A minibinder against a MarR family transcriptional regulator

The target was a MarR family transcriptional regulator from Actinomycetes: MTGAPSDPPTDPAARPAGPPTDPAGESLAELFWAVARRLRHQSRRTLEPWDVNPGHARALAVLTRHGAMRLSALAEHLHIAPRSTTEVVDGLEERGLVARRPDPADRRATLVEPTDEGTRVGAAIRTARAAEAERFFGHLSPTDHADLTRILRTLRD

The starting design was a helical minibinder of 67 residues: SSEENRKYVEALDEALEEKDLEKFAAIYASYFKYLKENGLLTEETFEALFYYLNKADEVEEELKKQQ

All structures and binding effects described here were predicted by computation, and none was measured.

The binder sat on the target through helices 1 and 3. Its Val9, Thr45, Ala48, Tyr51 and Tyr52 gathered around the target loop of His79, Ile80 and Ala81. On one flank, binder Asp13 and Glu17 formed salt bridges with target Arg83. Elsewhere, helix 3 ran past target Arg40, Arg44 and Arg58.

Step 1. In brief, predicted binding with E17R was far better. Binder Glu17 had paired with target Arg83, whereas arginine lay against that residue, despite their like charges, and bridged to target Glu87. The binder shifted, bringing its Glu14 to target Arg83, Tyr51 to Val88 and Tyr52 to Ser84, which probably added to the gain. This became the running best.

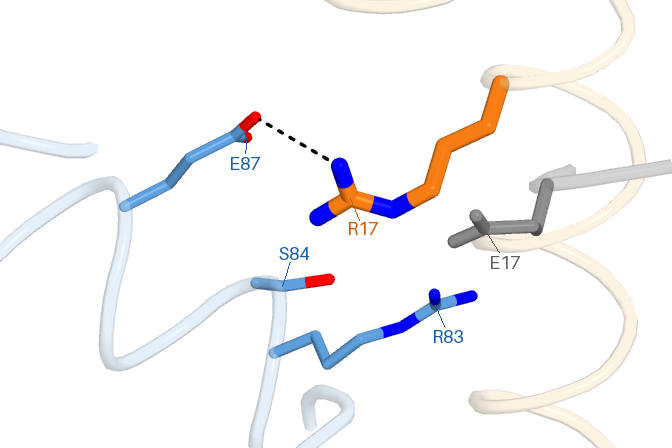
E17R, with the old side chain gray, the new one orange, and target Arg83, Ser84 and Glu87 blue. Only one of the repeated predictions is pictured each time, with dashes for its possible hydrogen bonds; the description keeps to bonds found in a majority of the models.

Step 2. What V9T, Y34W and N54D did to predicted binding was weaken it greatly. Binder Asp54 gained salt bridges to target Arg40 and Arg44, Thr9 kept valine's contacts, and Trp34 had no steady partner. However, the binder moved, losing its Glu10, Glu14 and Tyr52 links to target Pro82, Arg83 and Ser84, respectively. No single edit could be blamed.

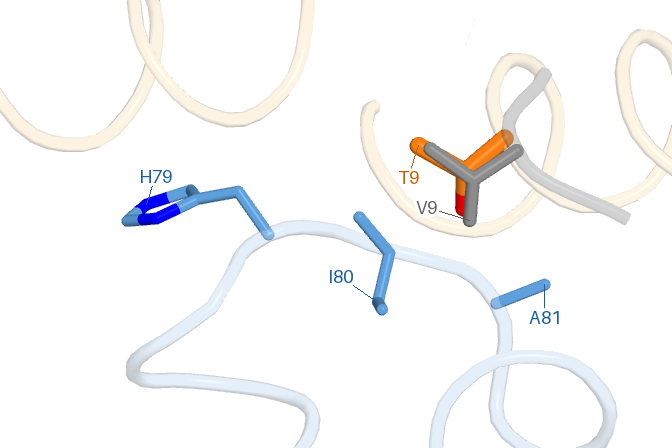
V9T beside target His79, Ile80 and Ala81.

Step 3. For A48G, Y52N and N54D, the computed effect was roughly null. Binder Asn52 gave up tyrosine's hold on target Ile80, Ala81 and Ser84, and Gly48 only grazed the loop. New salt bridges may have compensated, joining binder Asp54 to target Arg40 and Arg44, and binder Glu47 to Arg40. The edits were not kept.

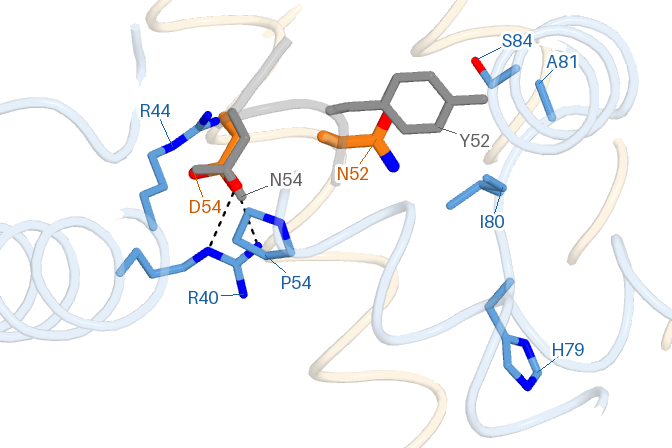
N54D and Y52N with target Arg40, Arg44, Ile80 and Ser84.

Step 4. In the D13N, K36H and T45Q variant, the modelled interaction was severely weakened, and no reliable binding arrangement emerged. Binder Asp13 had engaged target Ala81, Arg83 and Ser84, while Thr45 had rested on target His79. Removing the charge or lengthening the threonine could each have been costly.

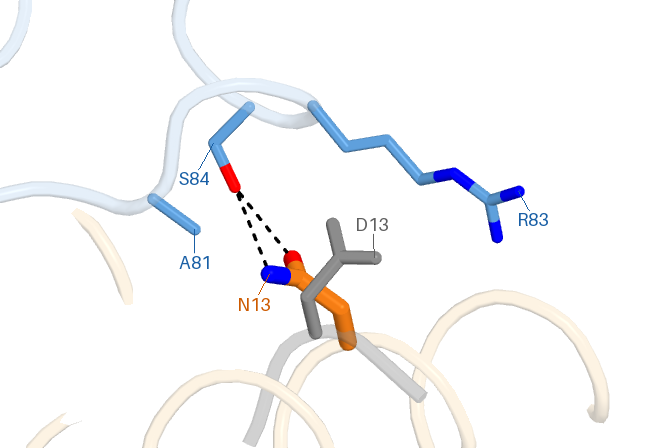
D13N beside target Ala81, Arg83 and Ser84.

Step 5. D13S, F32H, F50W and Y52H were flagged as probably far looser than the running best. The binder could not be placed with confidence. All the replaced residues had touched the target, and disturbing binder Asp13 and Tyr52 together plausibly undid the hydrogen bonding around target Ser84.

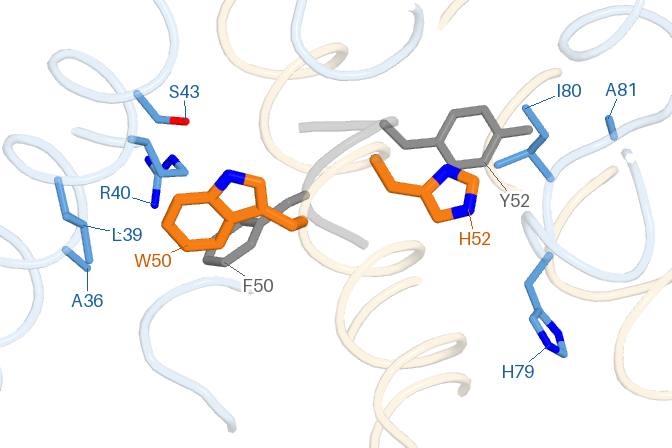
Y52H and F50W with target Arg40, Ile80 and Ala81.

Step 6. In a word, the prediction for E14K, Y31F, F32E and F46I was worse. Binder positions 13 and 14 both lost their salt bridges to target Arg83, and Glu32 lost phenylalanine's packing against target Thr10 and Asp11. Either loss could have mattered, whereas binder positions 31 and 46 had made little or no contact.

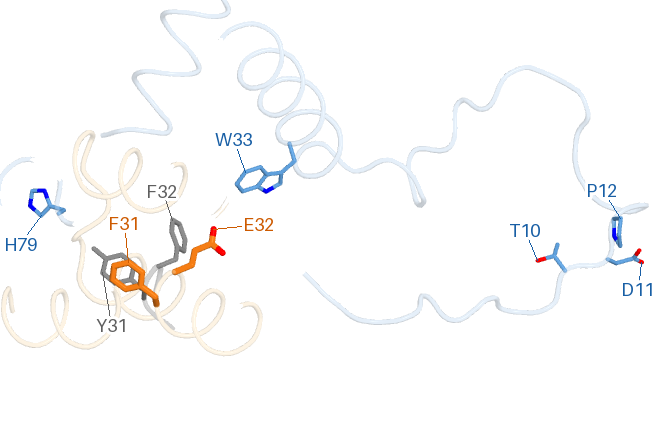
F32E and Y31F with target Thr10, Asp11, Trp33 and His79.

Step 7. What A48G, F50I and N54D did to modelled binding was strengthen it. Binder Asn54 had hydrogen-bonded to target Arg40, while aspartate paired with both Arg40 and Arg44. Binder Gly48 and Ile50 made lighter contact than their predecessors, and Lys55 lost its bridge to target Glu87. Charge matching probably helped, although it was not tested alone. All three edits entered the running best.

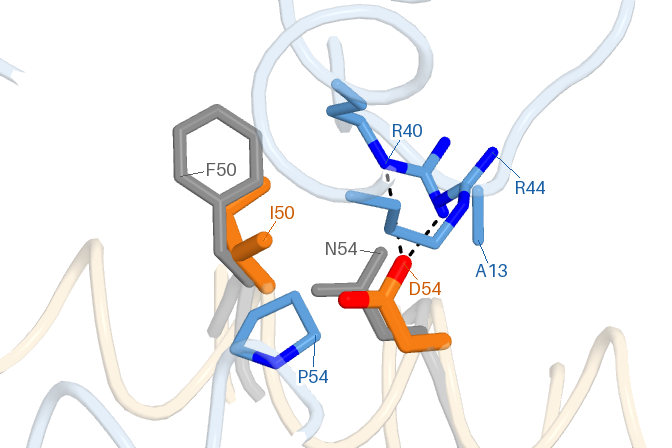
N54D and F50I beside target Arg40, Arg44 and Pro54.

Step 8. The predicted effect of Y28N was essentially null. The binder shifted, but neither side chain at this helix 2 position held a lasting target contact. Tyrosine was retained.

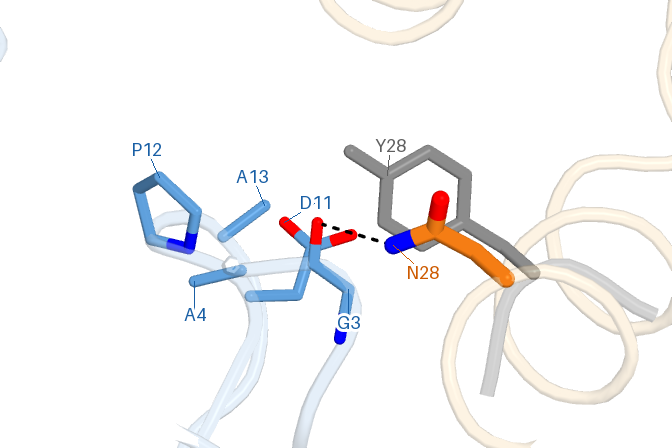
Y28N with target Asp11, Pro12 and Ala13.

Step 9. In the Y52K variant, the computed interaction was greatly weakened, leaving no dependable pose. Binder Tyr52 had covered target Ile80 and hydrogen-bonded to Ser84 and the Ala81 backbone. A flexible, charged lysine presumably could not replace that combination of ring and hydroxyl.

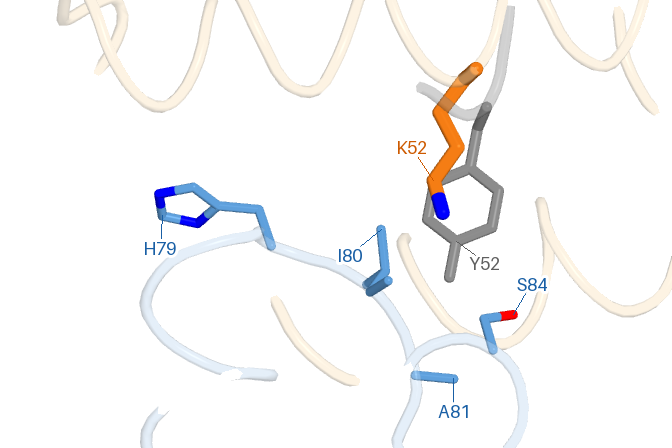
Y52K beside target Ile80, Ala81 and Ser84.

Step 10. S30N was predicted to be nearly indistinguishable from the running best. Although the pose moved, neither serine nor asparagine engaged the target steadily, and the edit was set aside.

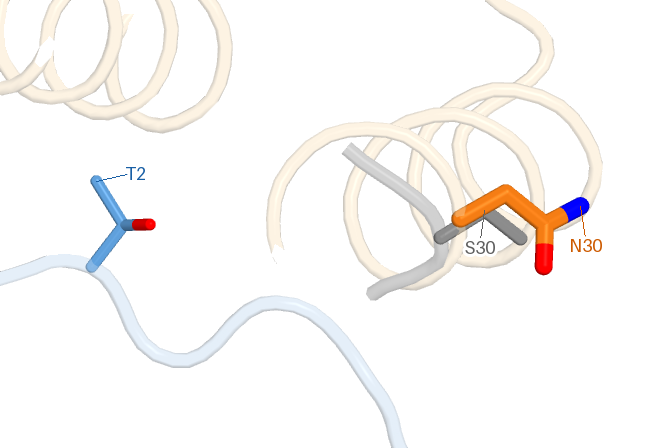
S30N with target Thr2.

Step 11. Summed up in a word, K36Q was neutral in the prediction. Binder Lys36 had no regular partner in the running best, and glutamine found none despite some repositioning. Lysine stayed.

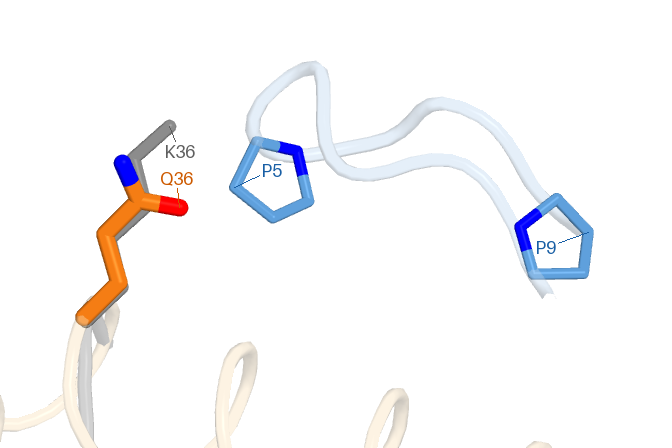
K36Q with target Pro5 and Pro9.

Step 12. What R17E, G48A, Y51F and D54N did to expected binding was weaken it. Binder Glu17 regained its bridge to target Arg83 but lay near the like charge of Glu87, and binder Asn54 surrendered the bridges to target Arg40 and Arg44. Binder Phe51 kept tyrosine's packing, so the reversions seemed the likelier cause.

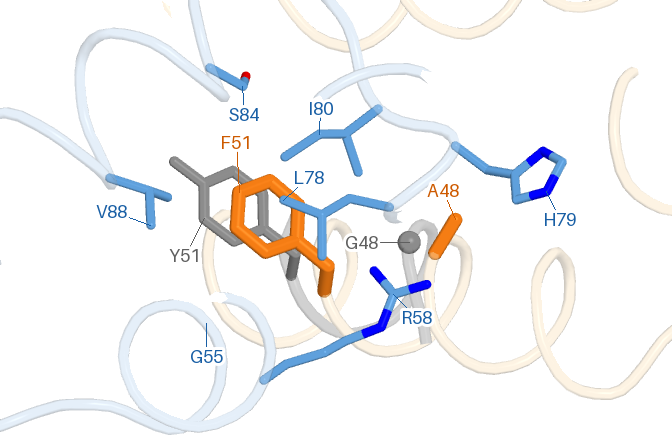
Y51F and G48A with target Gly55, His79, Ile80 and Val88.

Step 13. For K33E, K36S, F46N and Y52I, the predicted effect was strongly unfavorable, with no trustworthy placement of the binder. Of the residues replaced, only Tyr52 had steadily touched the target. Losing its ring and hydroxyl was the simplest explanation, though the other edits might have disturbed the fold.

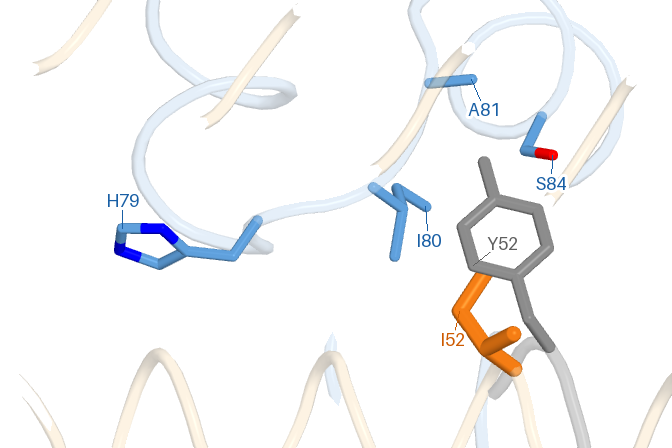
Y52I beside target Ile80, Ala81 and Ser84.

Step 14. In the N5I, K7R, E10I and K55R variant, the modelled interaction was strengthened. Binder Lys55 had only brushed target Glu87, whereas arginine hydrogen-bonded to target Ser84. Binder Ile10 offered target Pro82 a more hydrophobic partner, while positions 5 and 7 stayed peripheral. These changes may have outweighed the loss of the binder's Asp13 and Glu14 bridges to target Arg83. All four were carried forward.

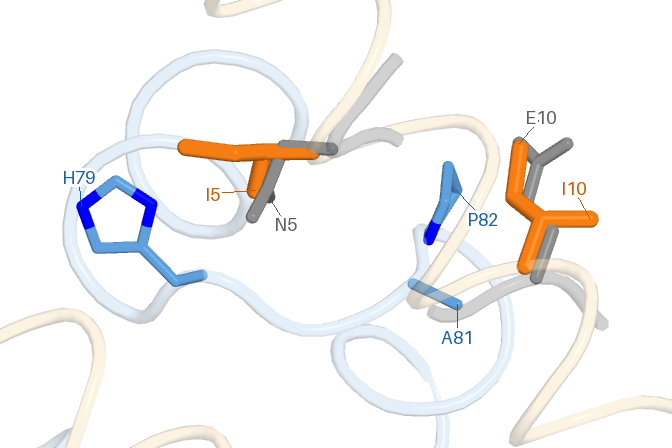
E10I and N5I with target His79, Ala81 and Pro82.

Step 15. V9I, D13T and T45L were flagged in the prediction as much looser than the running best. The new side chains kept their predecessors' partners, and binder Ile9 also reached target His79. Yet the binder shifted, parting its Ile10, Arg17 and Tyr52 from target Pro82, Glu87 and Ser84, respectively. Altered bulk against the loop may have unseated it.

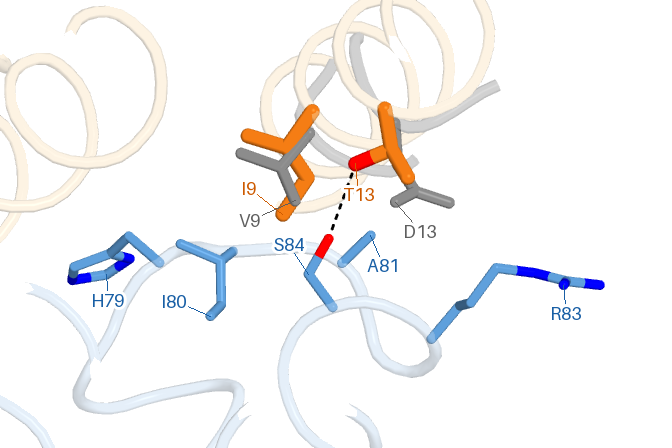
V9I and D13T with target His79, Ile80, Ala81 and Ser84.

Step 16. In short, computed binding with V9L, A29Y, L41Q and Y51T was worse. Binder Tyr51 had spanned target Gly55, Ile80, Ser84 and Val88. The smaller threonine kept only Ile80, adding a hydrogen bond to target Arg58. Binder Leu9 reached target His79, the pose moved, and Tyr52 lost its bond to target Ser84. Reduced aromatic packing probably contributed.

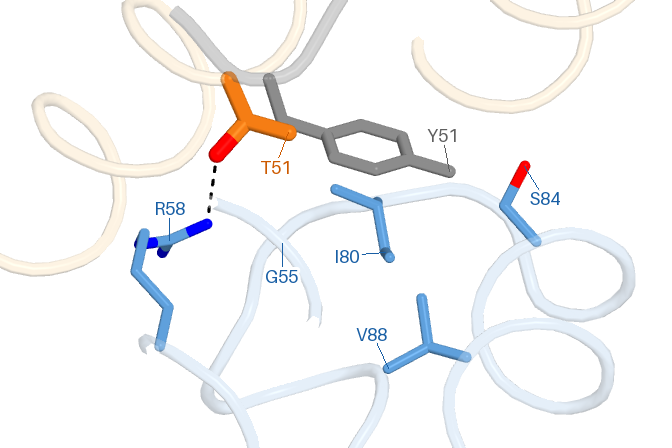
Y51T with target Gly55, Arg58, Ile80, Ser84 and Val88.

Step 17. What I5N, R17E and G48A did to predicted binding was loosen it. Binder Ala48 regained contact with target His79, and Asp13 its bridge to target Arg83. However, target Glu87 lost its arginine partner and faced binder Glu17 and Asp13, suggesting a cost from repulsion.

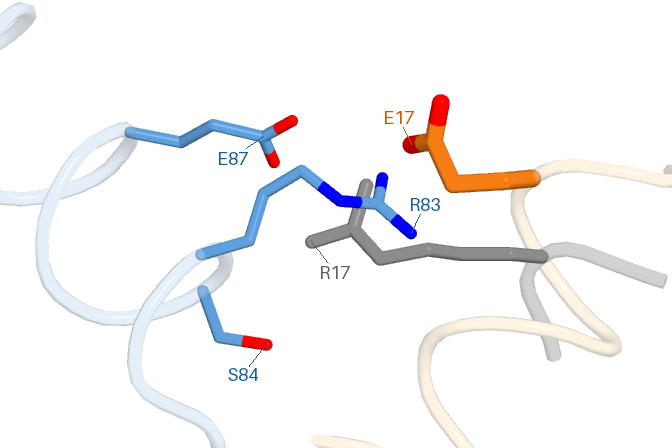
R17E beside target Arg83, Ser84 and Glu87.

Step 18. The computed effect of V9T was about null, and valine was retained. Threonine, similar in shape, lay against the same target residues, Ile80 and Ala81. This suggested that V9T alone had not caused the loss in step 2, although the surrounding design had since changed.

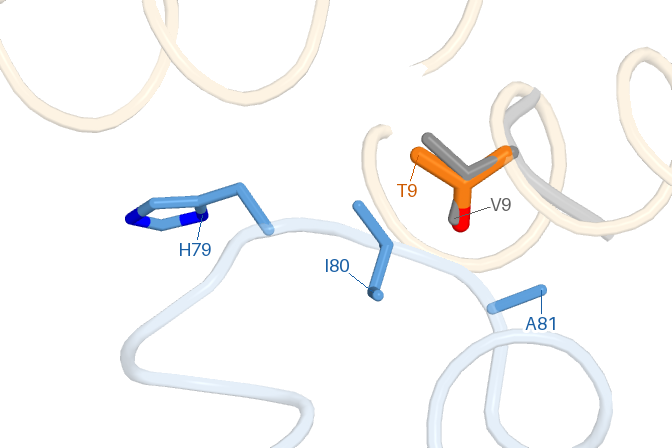
V9T with target His79, Ile80 and Ala81.

Step 19. In the V9S, L41Y and Y52E variant, the predicted interaction was sharply weakened. Binder Glu52 scarcely reached target Ile80 and lacked tyrosine's hydrogen bonds. Binder Ser9 bonded to the target His79 backbone, and binder Tyr41 met target Arg156, but these gains apparently could not compensate.

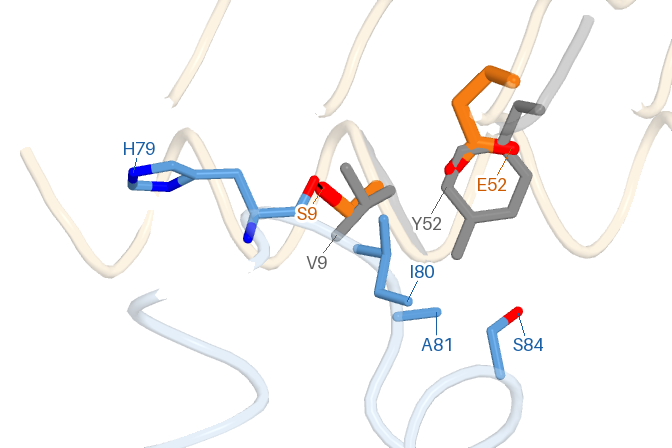
V9S and Y52E with target His79, Ile80, Ala81 and Ser84.

The best design overall came from step 14 and was predicted to bind far better than the start: SSEEIRRYVIALDEALREKDLEKFAAIYASYFKYLKENGLLTEETFEGLIYYLDRADEVEEELKKQQ

It carried N5I, K7R, E10I, E17R, A48G, F50I, N54D and K55R.

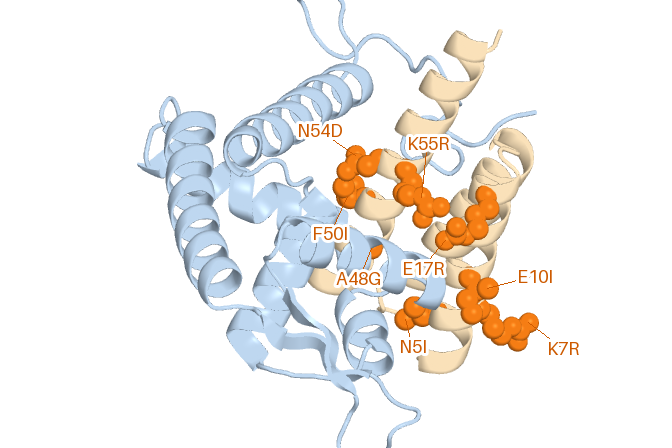
The final complex, with the target pale blue, the binder pale orange, and side chains that differ from the start as orange spheres.

At the center of the interface, the predictions favored aromatic side chains around target Ile80. Binder Tyr51 supplied broad packing, while Tyr52 added hydrogen bonds to target Ala81 and Ser84. Beside them, the preferred binder residues were a compact valine or threonine at position 9 and aspartate at 13. Binder Ile10 against target Pro82 and Arg55 against target Ser84 belonged to a favorable group of edits, though neither was tested alone.

On the flanks, the predictions favored matched charges. Binder Arg17 opposite target Glu87 was the clearest single gain. Acidic helix 3 residues suited the target's arginines, with binder Glu47 facing Arg58, Asp54 facing Arg40 and Arg44, and Asp57 facing Arg40. Binder positions 28, 30 and 36 tolerated the single edits tried.

The chief thing to avoid was replacing binder Tyr52, which accompanied a large predicted loss in every case except asparagine alongside A48G and N54D. Evidence from combined edits also argued against replacing binder Asp13, enlarging position 9, shrinking position 51, or returning an acid to position 17.